Nanobody substitutions against ImmR

The target is the HTH-type transcriptional regulator ImmR from Bacteroidota, possibly a single domain of it: METQALKELGRIIREKREEKGLTQIEVADKAELDRNYIGMVERGERNPSYLSLIKIAKGLNITVDQLIKP

The starting binder is a nanobody (VHH): QVQLVESGGGSVQAGGSLRLSCAASGSIYGILDAGWFRQAPGKEREGVAALLIITGLTYYADSVKGRFTVSLDNAKNTVYLQMNSLKPEDTALYYCAALVLSPEYDSGTGEYNYWGQGTQVTVSA

In silico complex, binder last:
Amino acid sequence: METQALKELGRIIREKREEKGLTQIEVADKAELDRNYIGMVERGERNPSYLSLIKIAKGLNITVDQLIKP
Amino acid sequence: QVQLVESGGGSVQAGGSLRLSCAASGSIYGILDAGWFRQAPGKEREGVAALLIITGLTYYADSVKGRFTVSLDNAKNTVYLQMNSLKPEDTALYYCAALVLSPEYDSGTGEYNYWGQGTQVTVSA
């Protein structure tokens, strides 16, 4: 059984980004992350650290809880 | 650091029920997924059930669907596995596992990185 947690986290991040009308590159620039990173996380290809999620949340102008709370 | 402690194992006759608990302690904020795995003697460890913390979605192995239910008690930081209609084939050492975000550095893909010590379930014919 493979976990679906990273794909679901990626789906949530994509949803929040699209609600804000932002591109992956715009979020990466605001978060001070590599330009390909947002895309990789959204596709479930990365296991981001908690620090990386804080940066992503700042780039989205939301709280990290909106990404990982149950 | 996350610590996972399983309890609730034991012996039961076929058709019976058991409820396993997995209590989490330590730095639990970053837990994305909690799962149950089992390993019978001479067999590979297999996934049984999982609960995605961020959505509440649950997943089950085909062999246990309709018989096992995974649930979460957030107040107690405890994940449960309710096992009904037990069969001798369910006899195994049952492990709780978690996928926990690293605090600072990204880690590998999708692997459960914290494991409990296991609790034995034995189902007699």

Residues are numbered sequentially along each chain, not by an antibody scheme. The binder's CDR1 and CDR2 lie mainly against the target's first helix, around Ala5 to Ile12, and against nearby Ile68. CDR3 runs along the target from Arg46 to Leu53, where a loop enters a helix.

All structures and binding outcomes here are computed, and none has been measured. Each round is compared with the reference, the best design up to that point.

In round 1, T109S with Y112N is predicted to diminish affinity greatly. In CDR3, Thr109 only grazes target Leu6 and Asn47, while Tyr112 rests against target Thr3. The variant has no reliable pose. Losing the aromatic ring may be the greater disturbance, but this pair cannot separate the two. The starting design remains the reference.

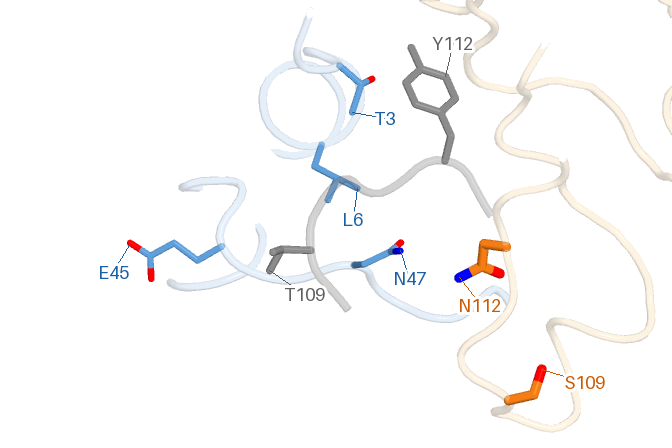
Y112N and T109S overlaid on the earlier pose, with old side chains gray, new ones orange, and target Thr3, Leu6, Glu45 and Asn47 blue. Only one of the repeated predictions is pictured each time, with dashes for its possible hydrogen bonds; the description keeps to bonds found in a majority of the models.

Round 2 sets A50F against the reference, and the computed result is worse. Ala50 in CDR2 just brushes target Met1, and with phenylalanine the complex cannot be placed with confidence. There may be too little room for a ring here.

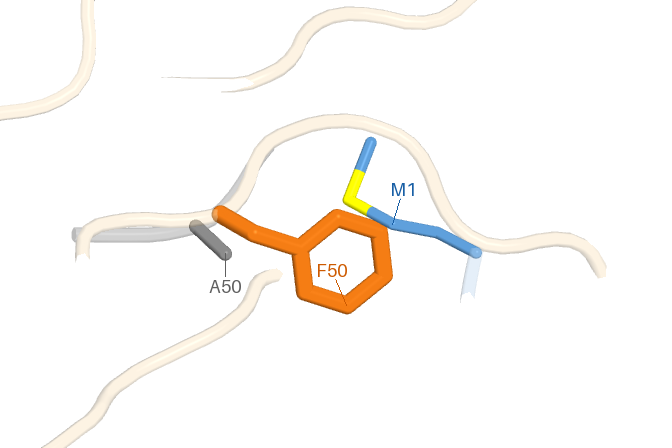
A50F overlaid on the earlier pose, beside target Met1.

In round 3, L52H with T109H is a large predicted regression. Leu52 in CDR2 lies against target Gln4, Ala5 and Glu8, whereas Thr109 makes only glancing contact. No dependable pose emerges. A polar ring could fit the helix less well than leucine, though either histidine may be responsible.

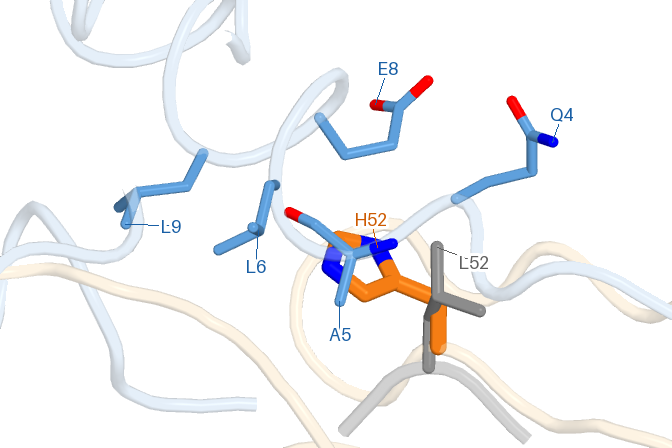
L52H overlaid on the earlier pose, with target Gln4, Ala5, Leu6, Glu8 and Leu9.

Swapped into the reference in round 4, S102E is predicted to boost binding greatly. This CDR3 position makes the same backbone-to-backbone hydrogen bond with target Tyr50 before and after. Elsewhere, binder Leu101 gains packing against target Ile68, and binder Tyr59 leaves target Gln4. Glutamate adds no contact of its own, so it may act indirectly on how the loop sits. S102E is carried forward.

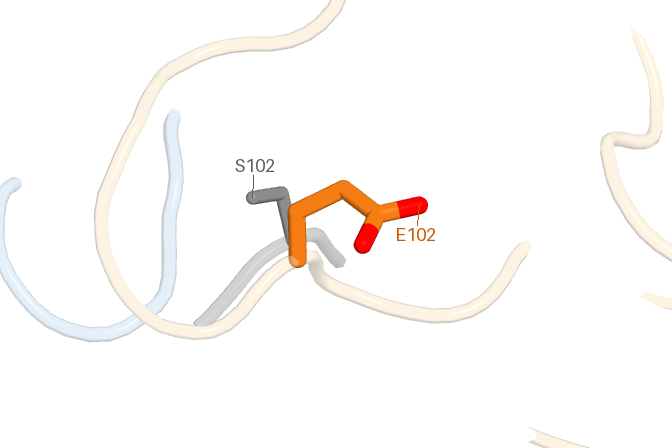
Close-up of S102E, with no target residue near enough to draw.

In round 5, I54V with E102G is expected to weaken affinity sharply. Ile54 in CDR2 nestles among target Glu8, Leu9, Ile12 and Ile68, a mostly hydrophobic patch. Valine shortens that side chain while glycine removes the new glutamate, and the variant lacks a trustworthy pose.

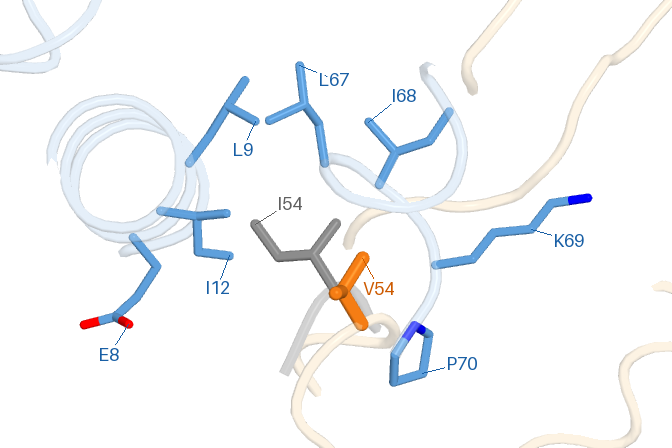
I54V overlaid on the earlier pose, with target Glu8, Leu9, Ile12 and Leu67 to Pro70.

Round 6 compares E102G alone with the reference, and the prediction is far worse. The backbone bond to target Tyr50 survives. However, binder Ile54 loses target Ile12, Leu101 loses target Ile68, and Asp106 loses its hydrogen bond to target Ser52. Glycine's flexibility may loosen CDR3 and shift the wider interface. This substitution could by itself account for round 5.

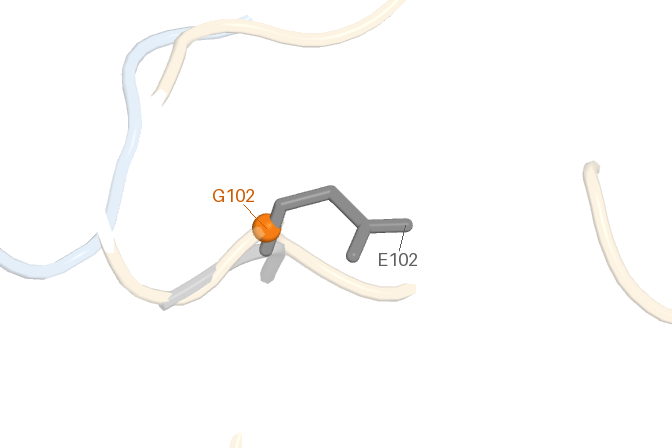
Close-up of E102G, with no target residue within drawing range.

In round 7, L32P is a major computed step back. Leu32 in CDR1 lightly touches target Ala5, Leu6, Leu9 and Ile68, and the proline variant has no convincing pose. Such faint contacts hardly explain the loss. Proline restricts the backbone and lacks an amide hydrogen, so it may distort the loop.

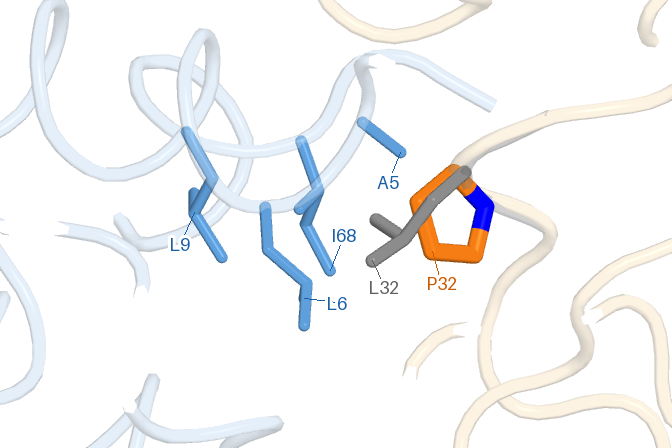
L32P with target Ala5, Leu6, Leu9 and Ile68.

Introduced together in round 8, E104S and D106L severely impair predicted binding. In CDR3, Glu104 bonds to target Ser49 through its backbone. Asp106 hydrogen-bonds to target Tyr37, Ser49 and Ser52, forms a salt bridge with Arg46, and sits against Asn47 and Pro48. Leucine can supply none of those side-chain bonds, which makes it the likelier cause, and the pose becomes uncertain.

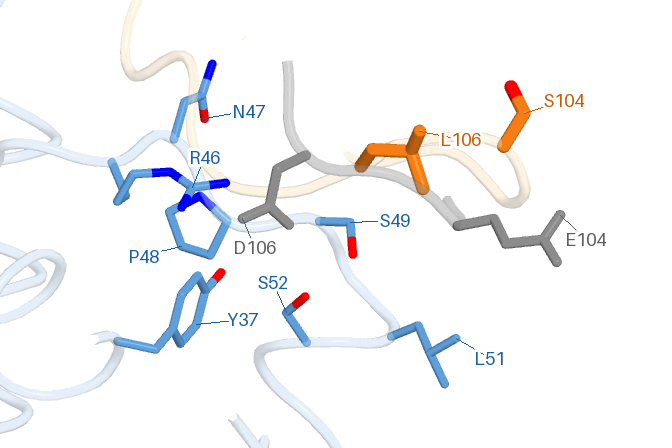
D106L and E104S overlaid on the earlier pose, with target Tyr37, Arg46 to Ser49, Leu51 and Ser52.

In round 9, Y112N alone is predicted to diminish affinity greatly. Tyrosine's packing against target Thr3 gives way to a complex with no reliable pose. This substitution could therefore explain round 1 without T109S. The ring may support the base of CDR3 as well as touch the target.

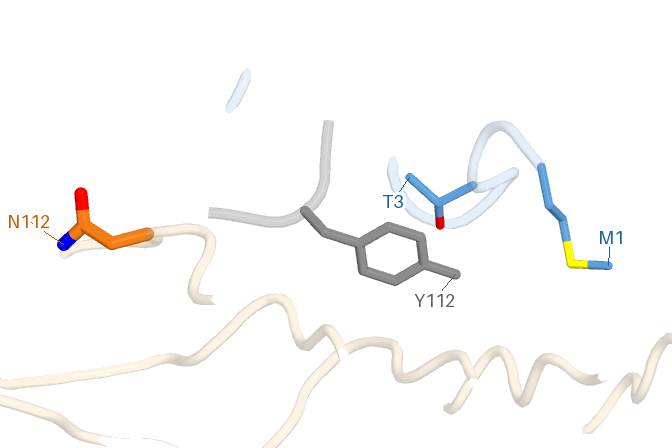
Y112N overlaid on the earlier pose, near target Met1 and Thr3.

Round 10 tests E102L with D106G, and the computed result is far worse than the reference. Leucine could in principle keep the backbone bond to target Tyr50, but glycine cannot reproduce the aspartate's bonds to target Tyr37, Arg46, Ser49 and Ser52. With no dependable pose and both acidic side chains gone, the cost cannot be apportioned.

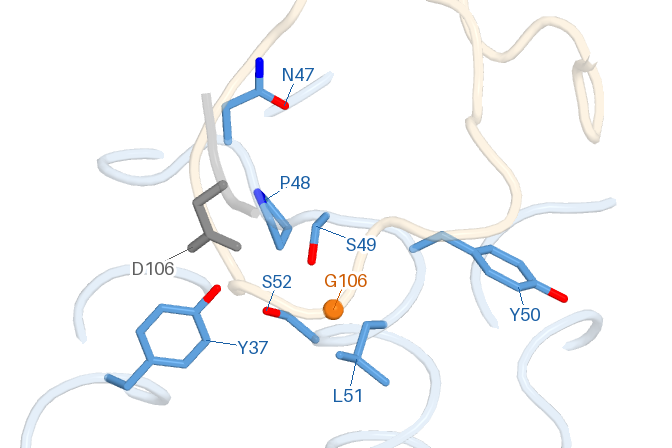
D106G overlaid on the earlier pose, with target Tyr37 and Asn47 to Ser52.

In round 11, I54W is a large predicted regression. Tryptophan keeps the isoleucine's contacts with target Glu8, Leu9 and Ile12, but trades Ile68 for Ala5. The patch appears to reward a particular shape, and the broad ring may be unable to settle between the first helix and Ile68.

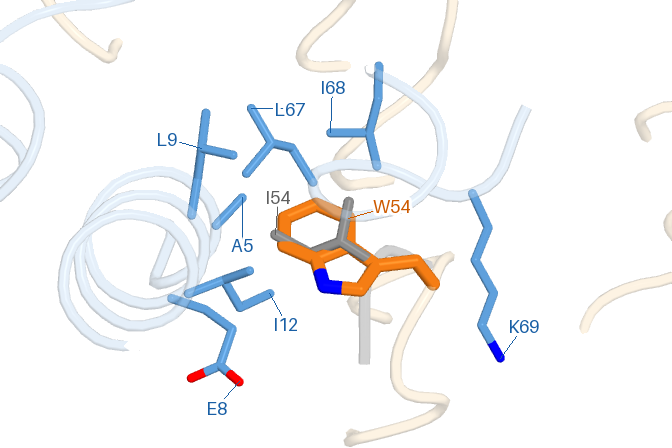
I54W with target Ala5, Glu8, Leu9, Ile12 and Leu67 to Lys69.

Placed in the reference in round 12, Y29G and D33E impair modelled binding. Both are in CDR1. Glycine gives up the tyrosine's packing against target Tyr50 and only skims Ile68. Glutamate exchanges the aspartate's hydrogen bond to target Thr3 for bonds to the backbone of Gln4 and Ala5, and packs against Thr3 and Ala5. Binder Tyr59 regains target Gln4, and the backbone of Gly110 bonds to target Thr3. The lost aromatic contact may outweigh these additions, though neither substitution is tested alone.

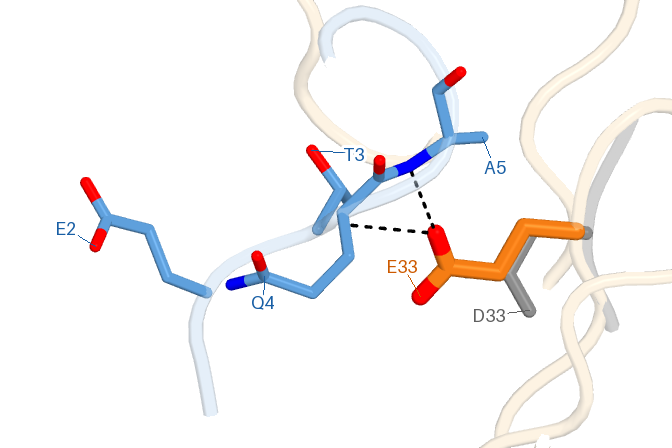
D33E with target Glu2, Thr3, Gln4 and Ala5.

In round 13, I53S is expected to lower affinity. Ile53 in CDR2 has only a faint contact with target Pro70, and serine has no lasting one. That difference explains little, but isoleucine may help shape the loop that presents neighboring Leu52 and Ile54.

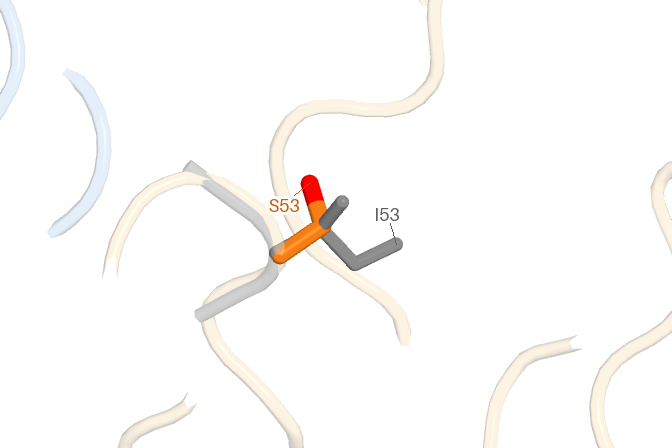
Close-up of I53S, with no target residue close enough to show.

Round 14 weighs T55S with L99A against the reference, and the prediction is far worse. Serine in CDR2 keeps the threonine's packing against target Glu8 and adds a hydrogen bond to it. Alanine in CDR3 loses the leucine's contact with target Leu6. A gap in hydrophobic packing is a plausible cause, and the new bond does not rescue the pair.

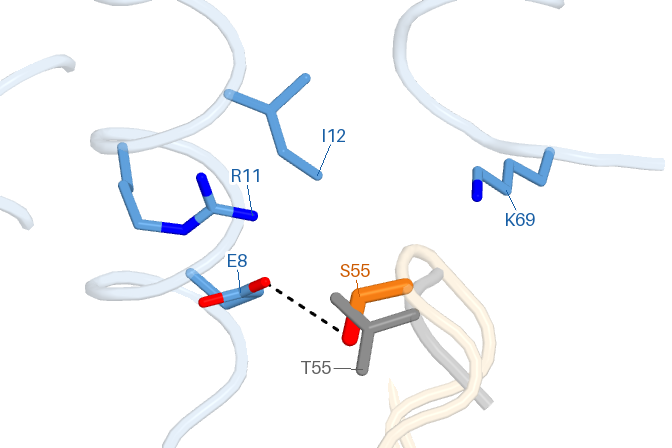
T55S with target Glu8, Arg11, Ile12 and Lys69.

In round 15, T109Q with G110K is a predicted improvement on the reference. Position 109 keeps its backbone hydrogen bond to target Asn47. Where Gly110 hardly reaches the target, lysine lies along target Leu6 and bonds to the backbone of Glu45, although binder Ser107 loses a hydrogen bond to target Asn47. A long hydrocarbon stem with a charged tip plausibly suits this mixed surface, but the gain belongs to the pair. Both are carried forward.

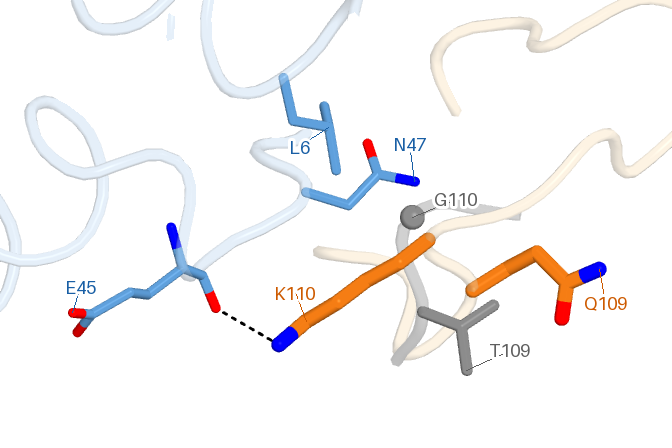
G110K and T109Q with target Leu6, Glu45 and Asn47.

Swapped into the reference in round 16, I54V and E104D reduce predicted binding. Valine retains target Ile12 and Ile68 but loses Glu8 and Leu9. Asp104 packs against target Leu51, and the backbone bond to Ser49 disappears. Binder Asp106 also loses a bond to target Ser49, while Ser107 swaps its backbone pairing with target Asn47 for another hydrogen bond to that residue. Either shortened side chain could be responsible.

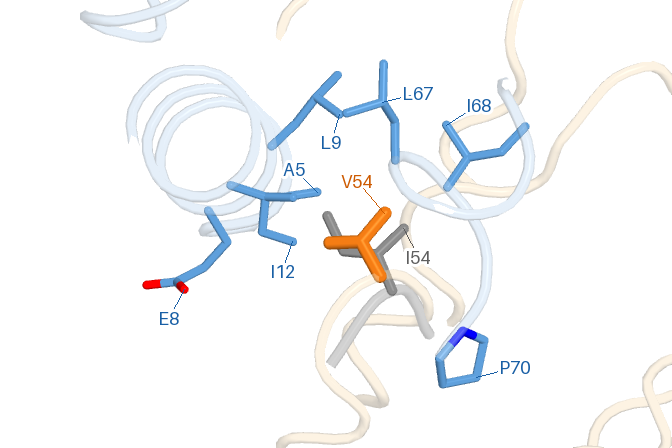
I54V with target Ala5, Glu8, Leu9, Ile12, Leu67, Ile68 and Pro70.

In round 17, Y29L with K110G is computed to diminish affinity. Leucine still rests against target Tyr50, but glycine loses the lysine's contacts with target Leu6 and Glu45. Binder Ile54, Asp106 and Gln109 lose contacts with target Ile12, Ser49 and Asn47 respectively, while Ser107 recovers a bond to target Asn47. This fits a useful role for lysine, although Y29L may contribute.

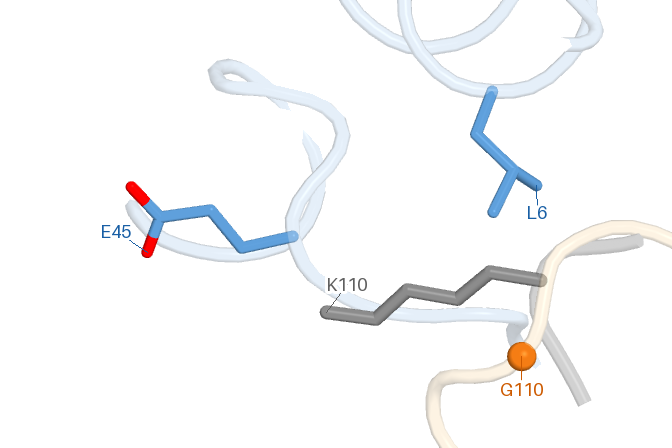
K110G with target Leu6 and Glu45.

Round 18 sets D33A with L99F against the reference, and the computed result is better. Alanine replaces a hydrogen bond to target Thr3 with simple packing. Phenylalanine keeps target Leu6 and also reaches Ala5 and Asn47. Binder Ala50 and Tyr59 now meet target Met1, and Leu52 meets target Thr3, while Lys110 leaves target Leu6 and Tyr112 leaves target Thr3. The smaller residue may make room for the larger, letting the target's N-terminus reseat. Both substitutions are carried forward.

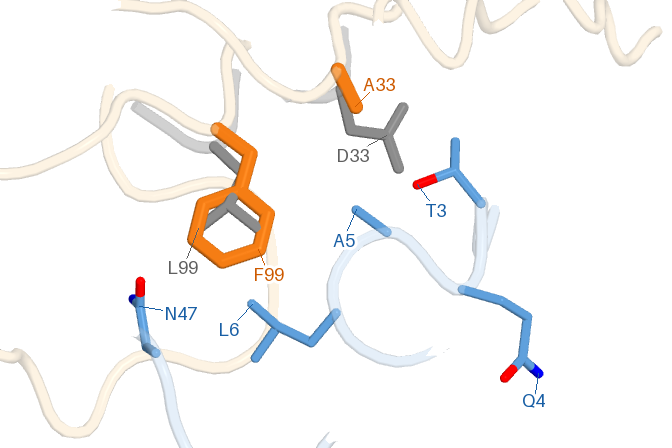
L99F and D33A with target Thr3, Gln4, Ala5, Leu6 and Asn47.

In round 19, D106Y with E111N is a large predicted regression. Asparagine removes a negative charge from CDR3 close to target Glu2, which might be expected to ease repulsion. Tyrosine, however, puts a bulky neutral ring where aspartate bonds to target Tyr37, Arg46, Ser52 and the Ser49 backbone. No reliable pose results, and any benefit of E111N cannot be seen.

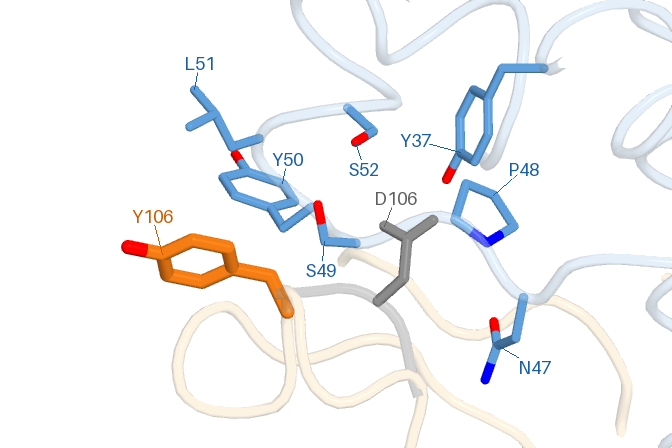
D106Y overlaid on the earlier pose, with target Tyr37 and Asn47 to Ser52.

The best design overall comes from round 18 and carries D33A, L99F, S102E, T109Q and G110K. It has a confidently modelled interface and is predicted to bind far better than the start: QVQLVESGGGSVQAGGSLRLSCAASGSIYGILAAGWFRQAPGKEREGVAALLIITGLTYYADSVKGRFTVSLDNAKNTVYLQMNSLKPEDTALYYCAAFVLEPEYDSGQKEYNYWGQGTQVTVSA

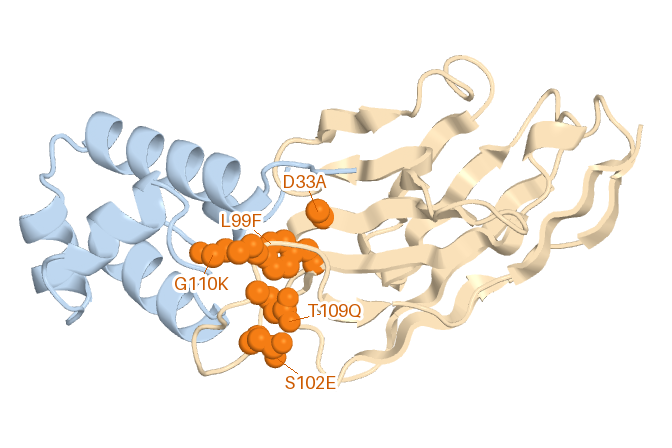
The whole final complex, with the target pale blue, the binder pale orange, and side chains that differ from the start as orange spheres.

Against ImmR, the predictions favor a CDR3 whose backbone pairs with target Asn47, Ser49, Tyr50 and Leu51, with a small acidic side chain at binder position 106 among target Tyr37, Arg46 and Ser52. Every variant lacking Asp106 fares far worse, though each has a second substitution. Glutamate at binder position 102 is the clearest single gain, apparently an indirect one. Lys110, introduced with Gln109, reaches the backbone of target Glu45.

Along the target's first helix and Ile68, the predictions favor well-fitted hydrophobic side chains on the binder: isoleucine at 54, leucine at 52 and 101, and phenylalanine at 99 paired with alanine at 33. They also favor keeping binder Tyr112 near the target's N-terminus, Ile53 in CDR2 and, less certainly, Tyr29 against target Tyr50. The binder changes they argue against are bulky rings at 50 and 54, proline at 32, glycine at 102, asparagine at 112, and probably a small side chain at 99.